# Side-chain edits in a minibinder against a BrnT family toxin

The target is a bacterial BrnT family toxin.

Target sequence: MAITYDFAKSVKNVDQRGLSFGLVHRFDWDSALILVDNRREYNEARYQALGTIENRLHMLVFTMRGDDIRVISLRKANGREKARYEEARPRID

Starting binder sequence: SEKEKSSKLNVEELALLEILVAKYSSLVRSGGKSKKIRREIRAVLKKIGKKGRALAKLIKELLKRPEDYTPEEVIEKMLETYLAAQ

Predicted starting complex, target first:
């Protein structure tokens, strides 16, 4: 499984948000809340994932290209998304 | 191409170049005058290390007439310069 993305779009995201798409290599998939974007009827599915990078929750939008992940967007999670993430997490205690 | 060249770089190299390109763009938007952005560019070039000298030379050249280069051309030149540098 590889992480791929458009370099120019990653540069734009760094300029606008301070976040390289390369940070997705450190995304905690095991704890992530993953959603399928079902608004696409017959094209490539897009996914939303709420997960941590370096102990901070992020919203990642991606597609699958074969077994590879194609990064579409990356940003820090907002308060609503943080609440959604916490509600969805099973208790581990 | 950009895709071919970027595929030859590891994650840390790509991250540093992405930051460098973004800060170059910010400097151009400031009219080349921001002391803060120039300092940040120098810090990134230092983190890049030995290849940073070639990139500094490229940035100086690009800043002579920044309107002559598209964002895509800047990216291609940065990648090419990094890969060619010793």

Every structure and binding outcome here is a computed prediction, with no experimental measurement behind it.

## Trial 1: S6M and E18Y

With S6M and E18Y together, predicted binding is weaker than for the starting design, which remains the current lead. Binder Ser6 only grazes target Phe7, whereas binder Glu18, on helix 2, hydrogen-bonds to target Tyr5, Ser10 and Ser20 and lies against Phe7, Ser10 and Val11. The variant cannot be placed reliably on the target. Losing the glutamate's hydrogen bonds is a plausible cause, but the two edits cannot be separated.

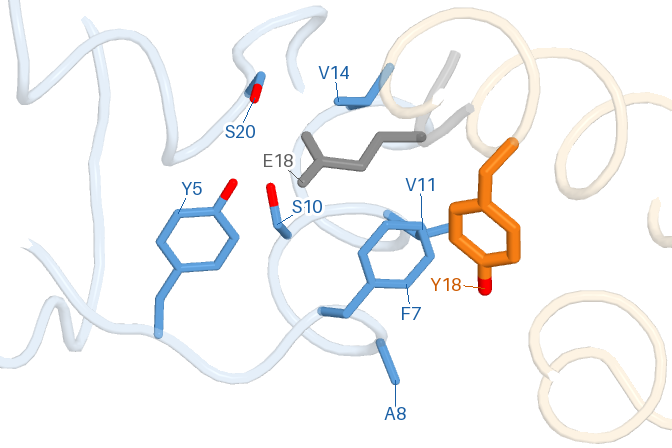
E18Y overlaid on the earlier pose near target Tyr5, Phe7, Ser10 and Ser20, with the old side chain gray, the new one orange and target residues blue. The close-ups each come from a single predicted structure, whose polar contacts are dashed; the description keeps to bonds found in a majority of the models.

## Trial 2: A15M

A15M lowers predicted affinity. Binder Ala15, on helix 2, makes only glancing contact with target Ser20, and the methionine variant has no dependable docked structure. The contacts do not explain the loss.

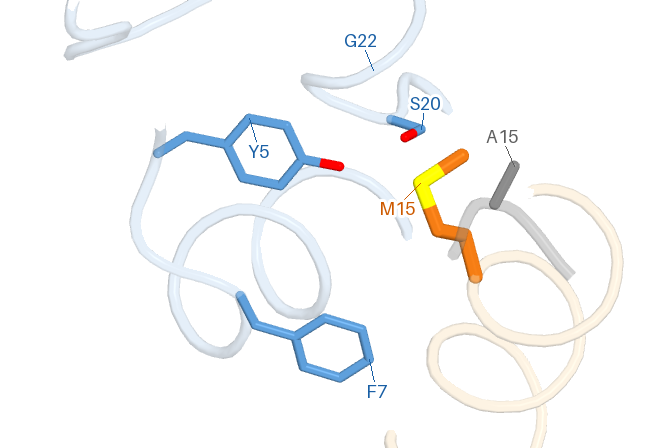
A15M overlaid on the earlier pose, near target Tyr5, Phe7, Ser20 and Gly22.

## Trial 3: E2I and V11E

Predicted affinity rises with E2I and V11E, and both are carried forward in the current lead. On helix 1, binder Glu2 contacts target Phe7 and hydrogen-bonds to the backbone of target Ala8, but sits near the like-charged target Asp6. Isoleucine removes that charge and only brushes Phe7 and Ala8. On helix 2, binder Glu11 keeps valine's contact with target His25 and adds a hydrogen bond to it.

Elsewhere, binder Ile75 gains contact with target Val11, while hydrogen bonds from binder Glu18 to target Tyr5 and from binder Ser26 to target Asp15 disappear. Reduced repulsion, the new bond to histidine, or both may account for the gain.

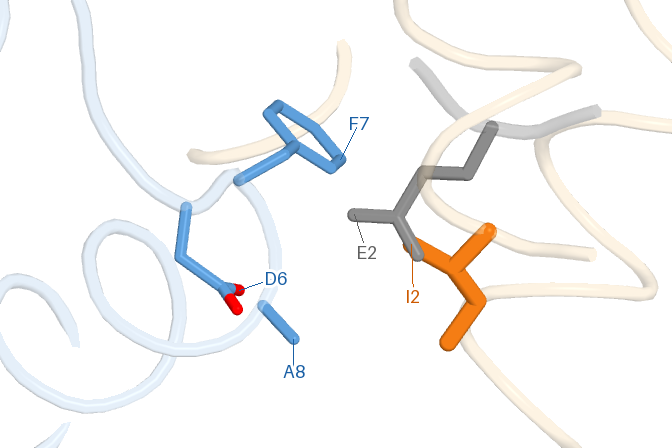
E2I beside target Asp6, Phe7 and Ala8.

## Trial 4: E18M

E18M is predicted to destabilize the complex severely. In the current lead, binder Glu18 hydrogen-bonds to target Ser10 and Ser20 while resting against Phe7, Val11 and Val14. With methionine, the binder's placement becomes uncertain. Methionine offers a nonpolar chain of similar length but no carboxylate, which suggests that the bonds to the serine hydroxyls matter.

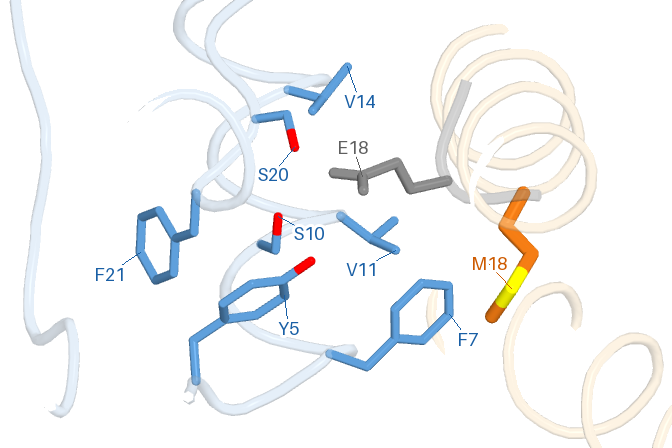
E18M overlaid on the earlier pose, among target Phe7, Ser10, Val11, Val14 and Ser20.

## Trial 5: V21W

V21W makes the design far less likely to bind, by the model. Binder Val21, on helix 2, meets target Val11 in a contact between small hydrophobic groups. No trustworthy arrangement emerges with tryptophan, perhaps because its indole ring needs more room than this spot offers.

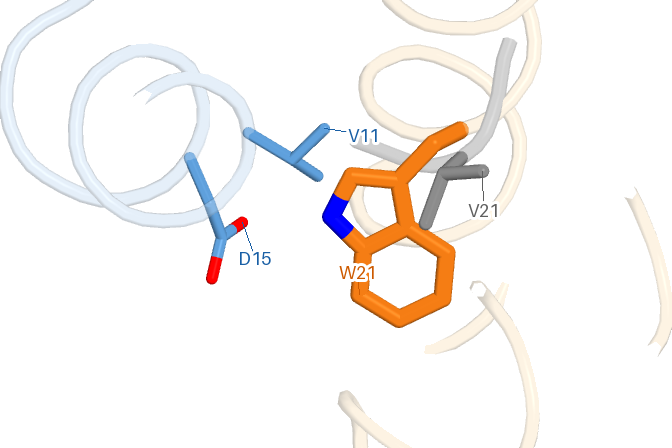
V21W near target Val11 and Asp15.

## Trial 6: I75K

Predicted affinity falls steeply with I75K. Binder Ile75, on helix 5, covers a nonpolar patch formed by target Phe7, Ala8 and Val11, and the lysine variant cannot be docked with confidence. Burying a charge without a partner is costly, a likely reason that lysine suits this patch poorly.

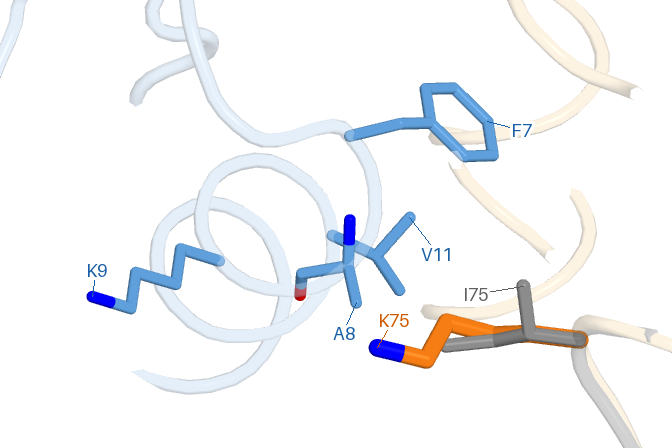
I75K overlaid on the earlier pose, near target Phe7, Ala8, Lys9 and Val11.

## Trial 7: E11F

With E11F, predicted binding is weaker. Binder Phe11 still lies against target His25 but cannot make the glutamate's hydrogen bond. Binder Glu18 regains its bond to target Tyr5, and binder Ile75 loses touch with target Val11. The comparison suggests that a polar partner serves this part of the target better than packing alone.

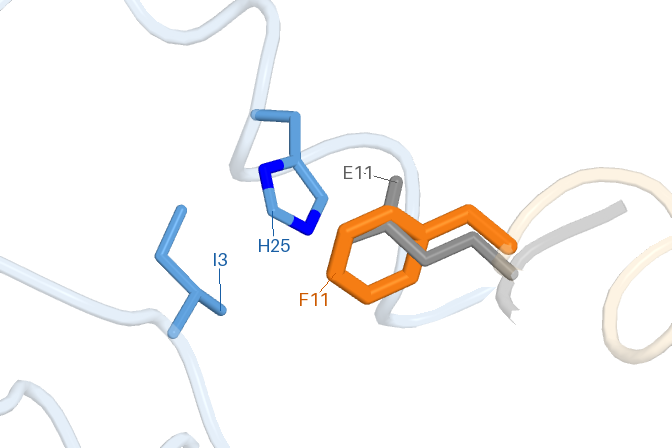
E11F beside target Ile3 and His25.

## Trial 8: L14I and E18V

Together, L14I and E18V sharply reduce predicted affinity. Binder Leu14, on helix 2, rests on target Phe7, and binder Glu18 bonds to target Ser10 and Ser20. The variant's position on the target is unresolved. Valine cannot make those hydrogen bonds, and both new residues are beta-branched, which helices tend to disfavor, so either edit could contribute.

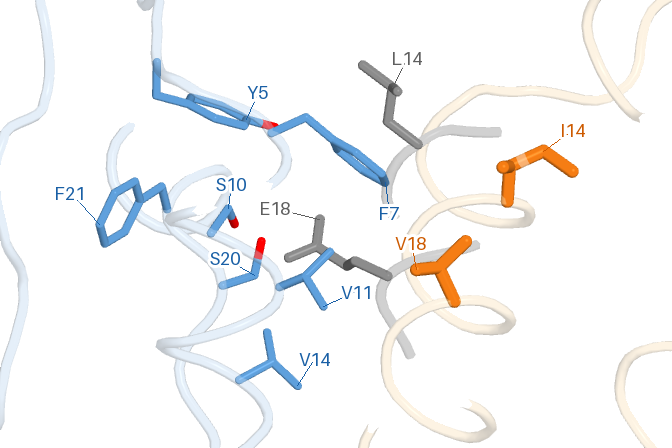
E18V and L14I overlaid on the earlier pose, near target Phe7, Ser10, Val11 and Ser20.

## Trial 9: A15M

A15M, now made alongside binder Ile2 and Glu11, is predicted to stabilize the complex and joins the current lead. Binder Ala15 has no persistent target contact here, whereas methionine reaches target Ser20 and Leu23, probably burying more surface with its long, flexible chain.

The same edit lowers predicted affinity in trial 2. The backgrounds differ only by E2I and V11E, so its benefit depends on one or both, although the contacts do not show how. An edit that fails in one sequence can be worth retesting in another.

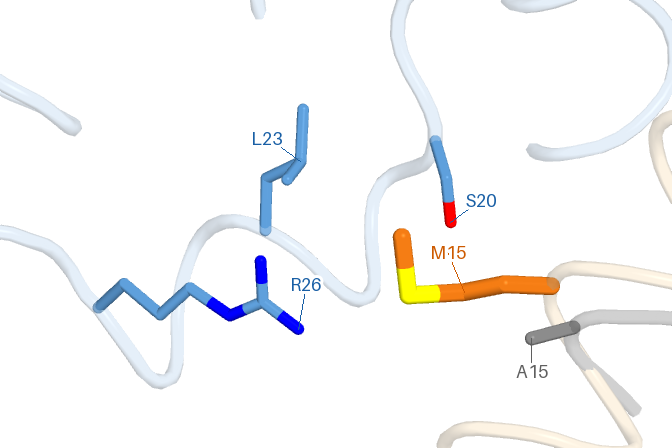
A15M near target Ser20, Leu23 and Arg26.

## Trial 10: L14F

Predicted binding is much weaker with L14F. Binder Phe14 keeps leucine's contact with target Phe7 and adds target Tyr5. Binder Leu17 also meets target Phe7, but binder Ile75 loses target Val11. The rigid ring may shift the surrounding packing, so added contacts need not mean a better fit.

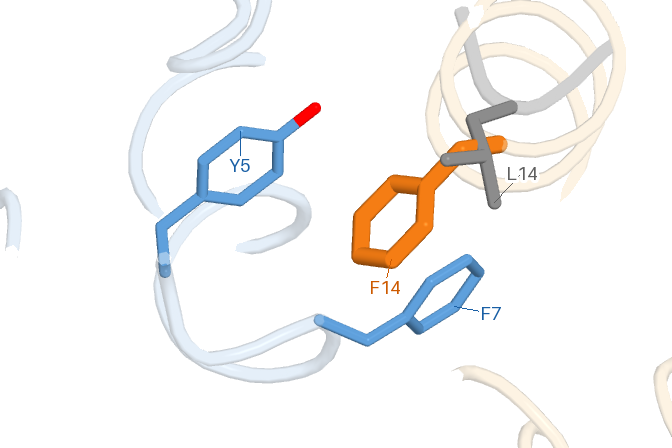
L14F beside target Tyr5 and Phe7.

## Trial 11: E18W

E18W causes a large fall in predicted affinity. Binder Glu18 fits against target Phe7 and Val11 while bonding to Ser10 and Ser20, and the tryptophan variant has no well-defined binding mode. Like tyrosine, methionine and valine, tryptophan lacks the carboxylate that this site appears to need.

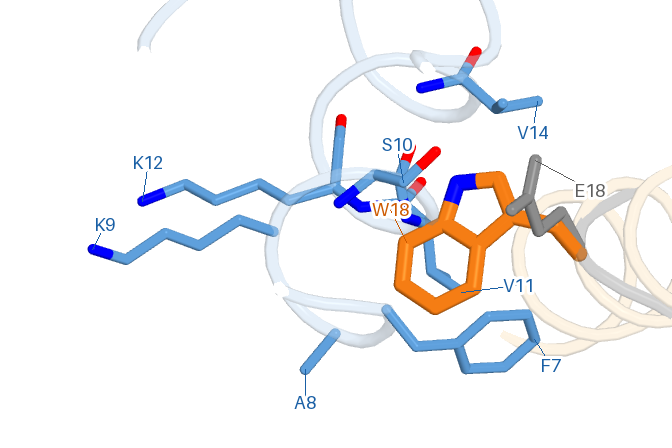
E18W overlaid on the earlier pose, near target Phe7, Ser10, Val11 and Val14.

## Trial 12: I75L

By the model, I75L leaves the design much less likely to bind. Binder Leu75 retains contact with target Phe7 and Ala8 but, unlike isoleucine, misses target Val11. Because these side chains are hydrophobic isomers, the result points to shape: where the chain branches seems to matter on this patch.

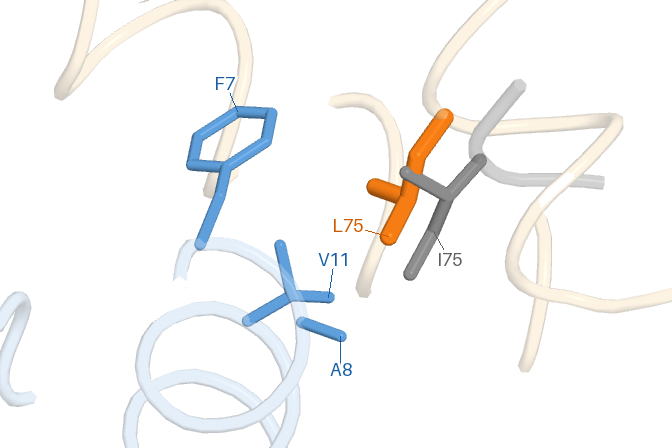
I75L beside target Phe7, Ala8 and Val11.

## Trial 13: A22W

A22W is predicted to destabilize the complex greatly. Binder Ala22, on helix 2, sits against target Val14 and Asp15, as does the tryptophan. Binder Ile2 gains contact with target Ala8, but binder Met15 loses target Ser20 and Leu23. Bulk here may tilt the helix enough to undo packing two turns away.

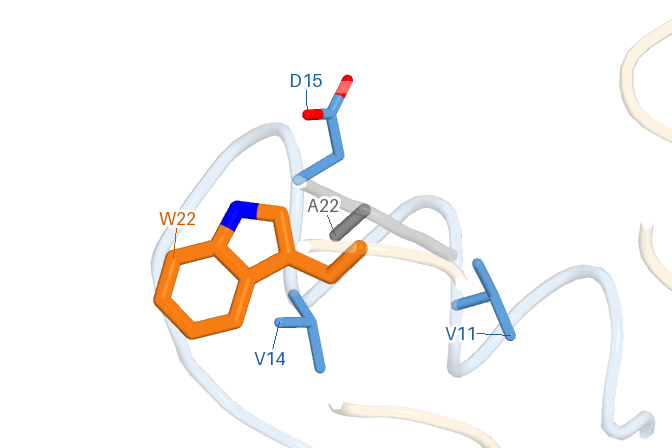
A22W near target Val11, Val14 and Asp15.

## Trial 14: L79F

With L79F, predicted affinity drops sharply. Binder Leu79, on helix 5, is among the side chains surrounding target Phe7, and the variant cannot be positioned reliably. Aromatic rings can pair favorably, but this space may only accommodate something the size of leucine.

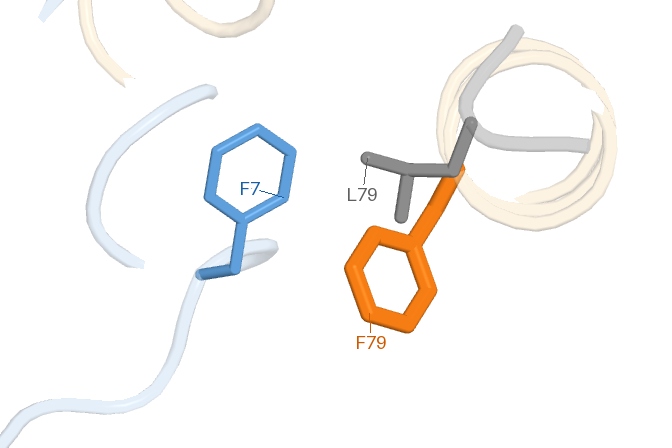
L79F overlaid on the earlier pose, beside target Phe7.

## Trial 15: S26N and I75L

Combining S26N with I75L makes predicted binding far weaker. At binder position 26, on helix 2, serine and asparagine alike only skim target Asp15. Binder Leu75 keeps target Phe7 but loses Ala8 and Val11, while binder Glu18 gains a hydrogen bond to target Tyr5. I75L alone is enough for a large loss in trial 12, and the effect of S26N remains unknown.

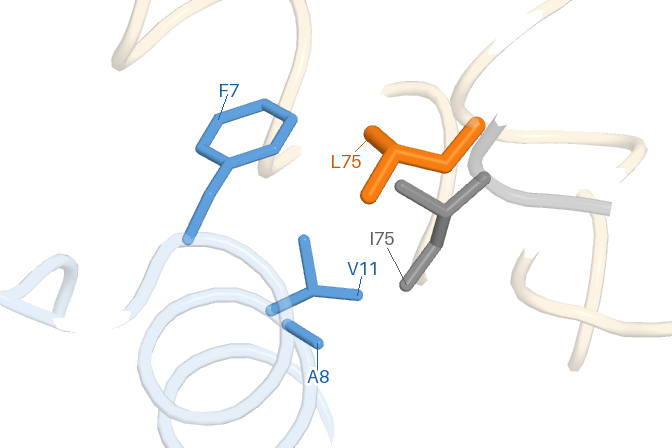
I75L with target Phe7, Ala8 and Val11.

## Trial 16: S25N

S25N leaves predicted affinity essentially unchanged, so the current lead keeps its serine. Binder Ser25, on helix 2, lightly touches target Asp15, and asparagine instead grazes target Val11. Binder Met15, Leu17 and Glu18 gain contacts with target Gly22, Phe7 and Tyr5, respectively, while binder Ile75 loses target Val11. Position 25 seems peripheral, and losing that Ile75 contact is evidently not always costly.

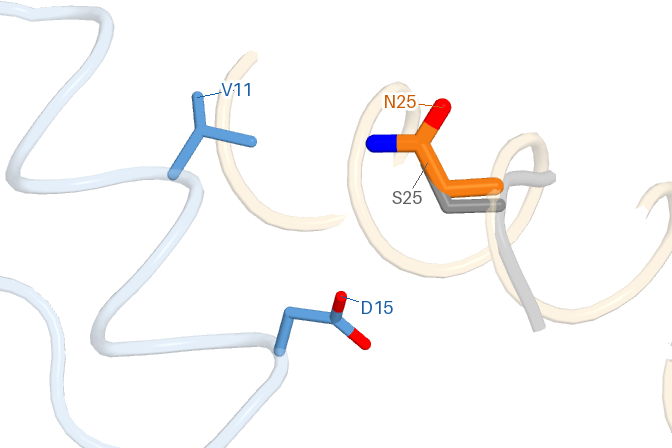
S25N near target Val11 and Asp15.

## Trial 17: A22Y

A22Y makes binding far less likely, according to the model. Like alanine, binder Tyr22 contacts target Val14 and Asp15, but binder Met15 again parts from target Ser20 and Leu23. Binder Lys3 also comes near the like-charged target Arg70. The parallel with tryptophan supports the inference that position 22 needs a small side chain.

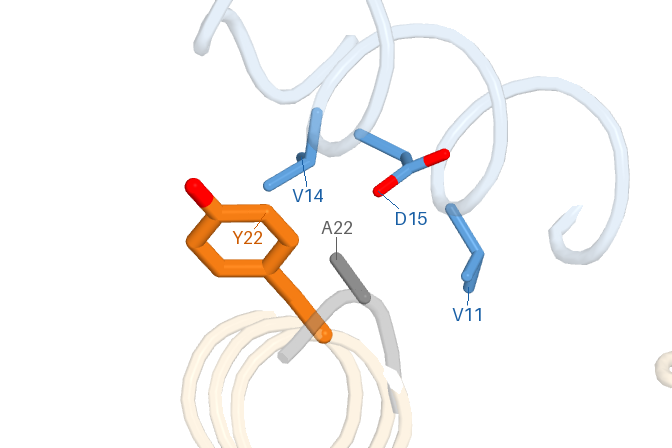
A22Y near target Val11, Val14 and Asp15.

## Trial 18: L14K

Predicted binding is stronger with L14K, which enters the current lead. Binder Lys14 lies against target Phe7 just as leucine does, so the contacts do not explain the gain. Lysine's flexible methylene chain may cover the ring while leaving its charge in water, a fit that the rigid phenylalanine of trial 10 could not offer.

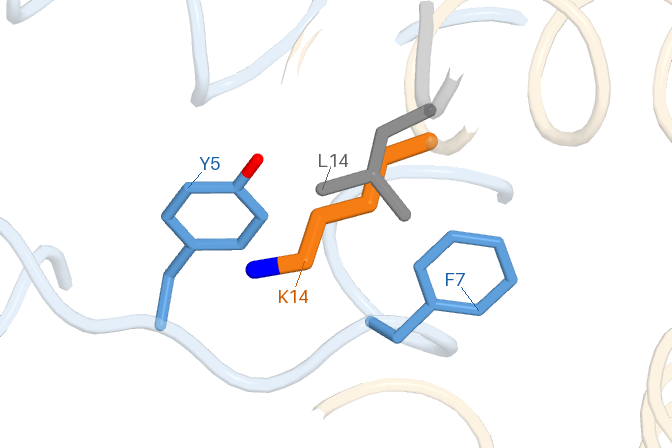
L14K beside target Tyr5 and Phe7.

## The final design: E2I, V11E, L14K and A15M

The variant from trial 18 ranks highest in the series, with far stronger predicted binding than the start and a confidently modelled interface.

Final binder sequence: SIKEKSSKLNEEEKMLLEILVAKYSSLVRSGGKSKKIRREIRAVLKKIGKKGRALAKLIKELLKRPEDYTPEEVIEKMLETYLAAQ

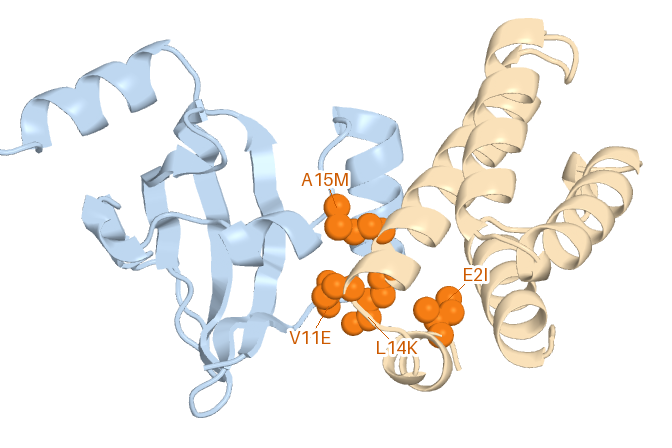
The whole final complex, with the target pale blue, the binder pale orange and the side chains that differ from the start as orange spheres.

## What this target wants from a binder

The predictions favor a close-fitting aliphatic cradle around target Phe7, formed by binder Ile2, Ile75, Leu79 and the stem of Lys14, with Ser6 alongside. Isoleucine is preferred at binder position 75, where it also spans target Ala8 and Val11.

Along binder helix 2, they favor Glu18 for hydrogen bonds to target Ser10 and Ser20, and Glu11, which in the final complex rests against target His25 and hydrogen-bonds to target Tyr5. With Ile2 and Glu11 present, binder Met15 adds packing against target Ser20 and Leu23. Compact residues suit binder position 21, facing target Val11, and position 22, facing target Val14 and Asp15. Binder Arg29 forms a salt bridge with target Asp15, although no trial tests its contribution.

The predictions argue against replacing binder Glu18, putting lysine or leucine at binder position 75, and placing aromatic rings at binder positions 11, 14, 21, 22 or 79.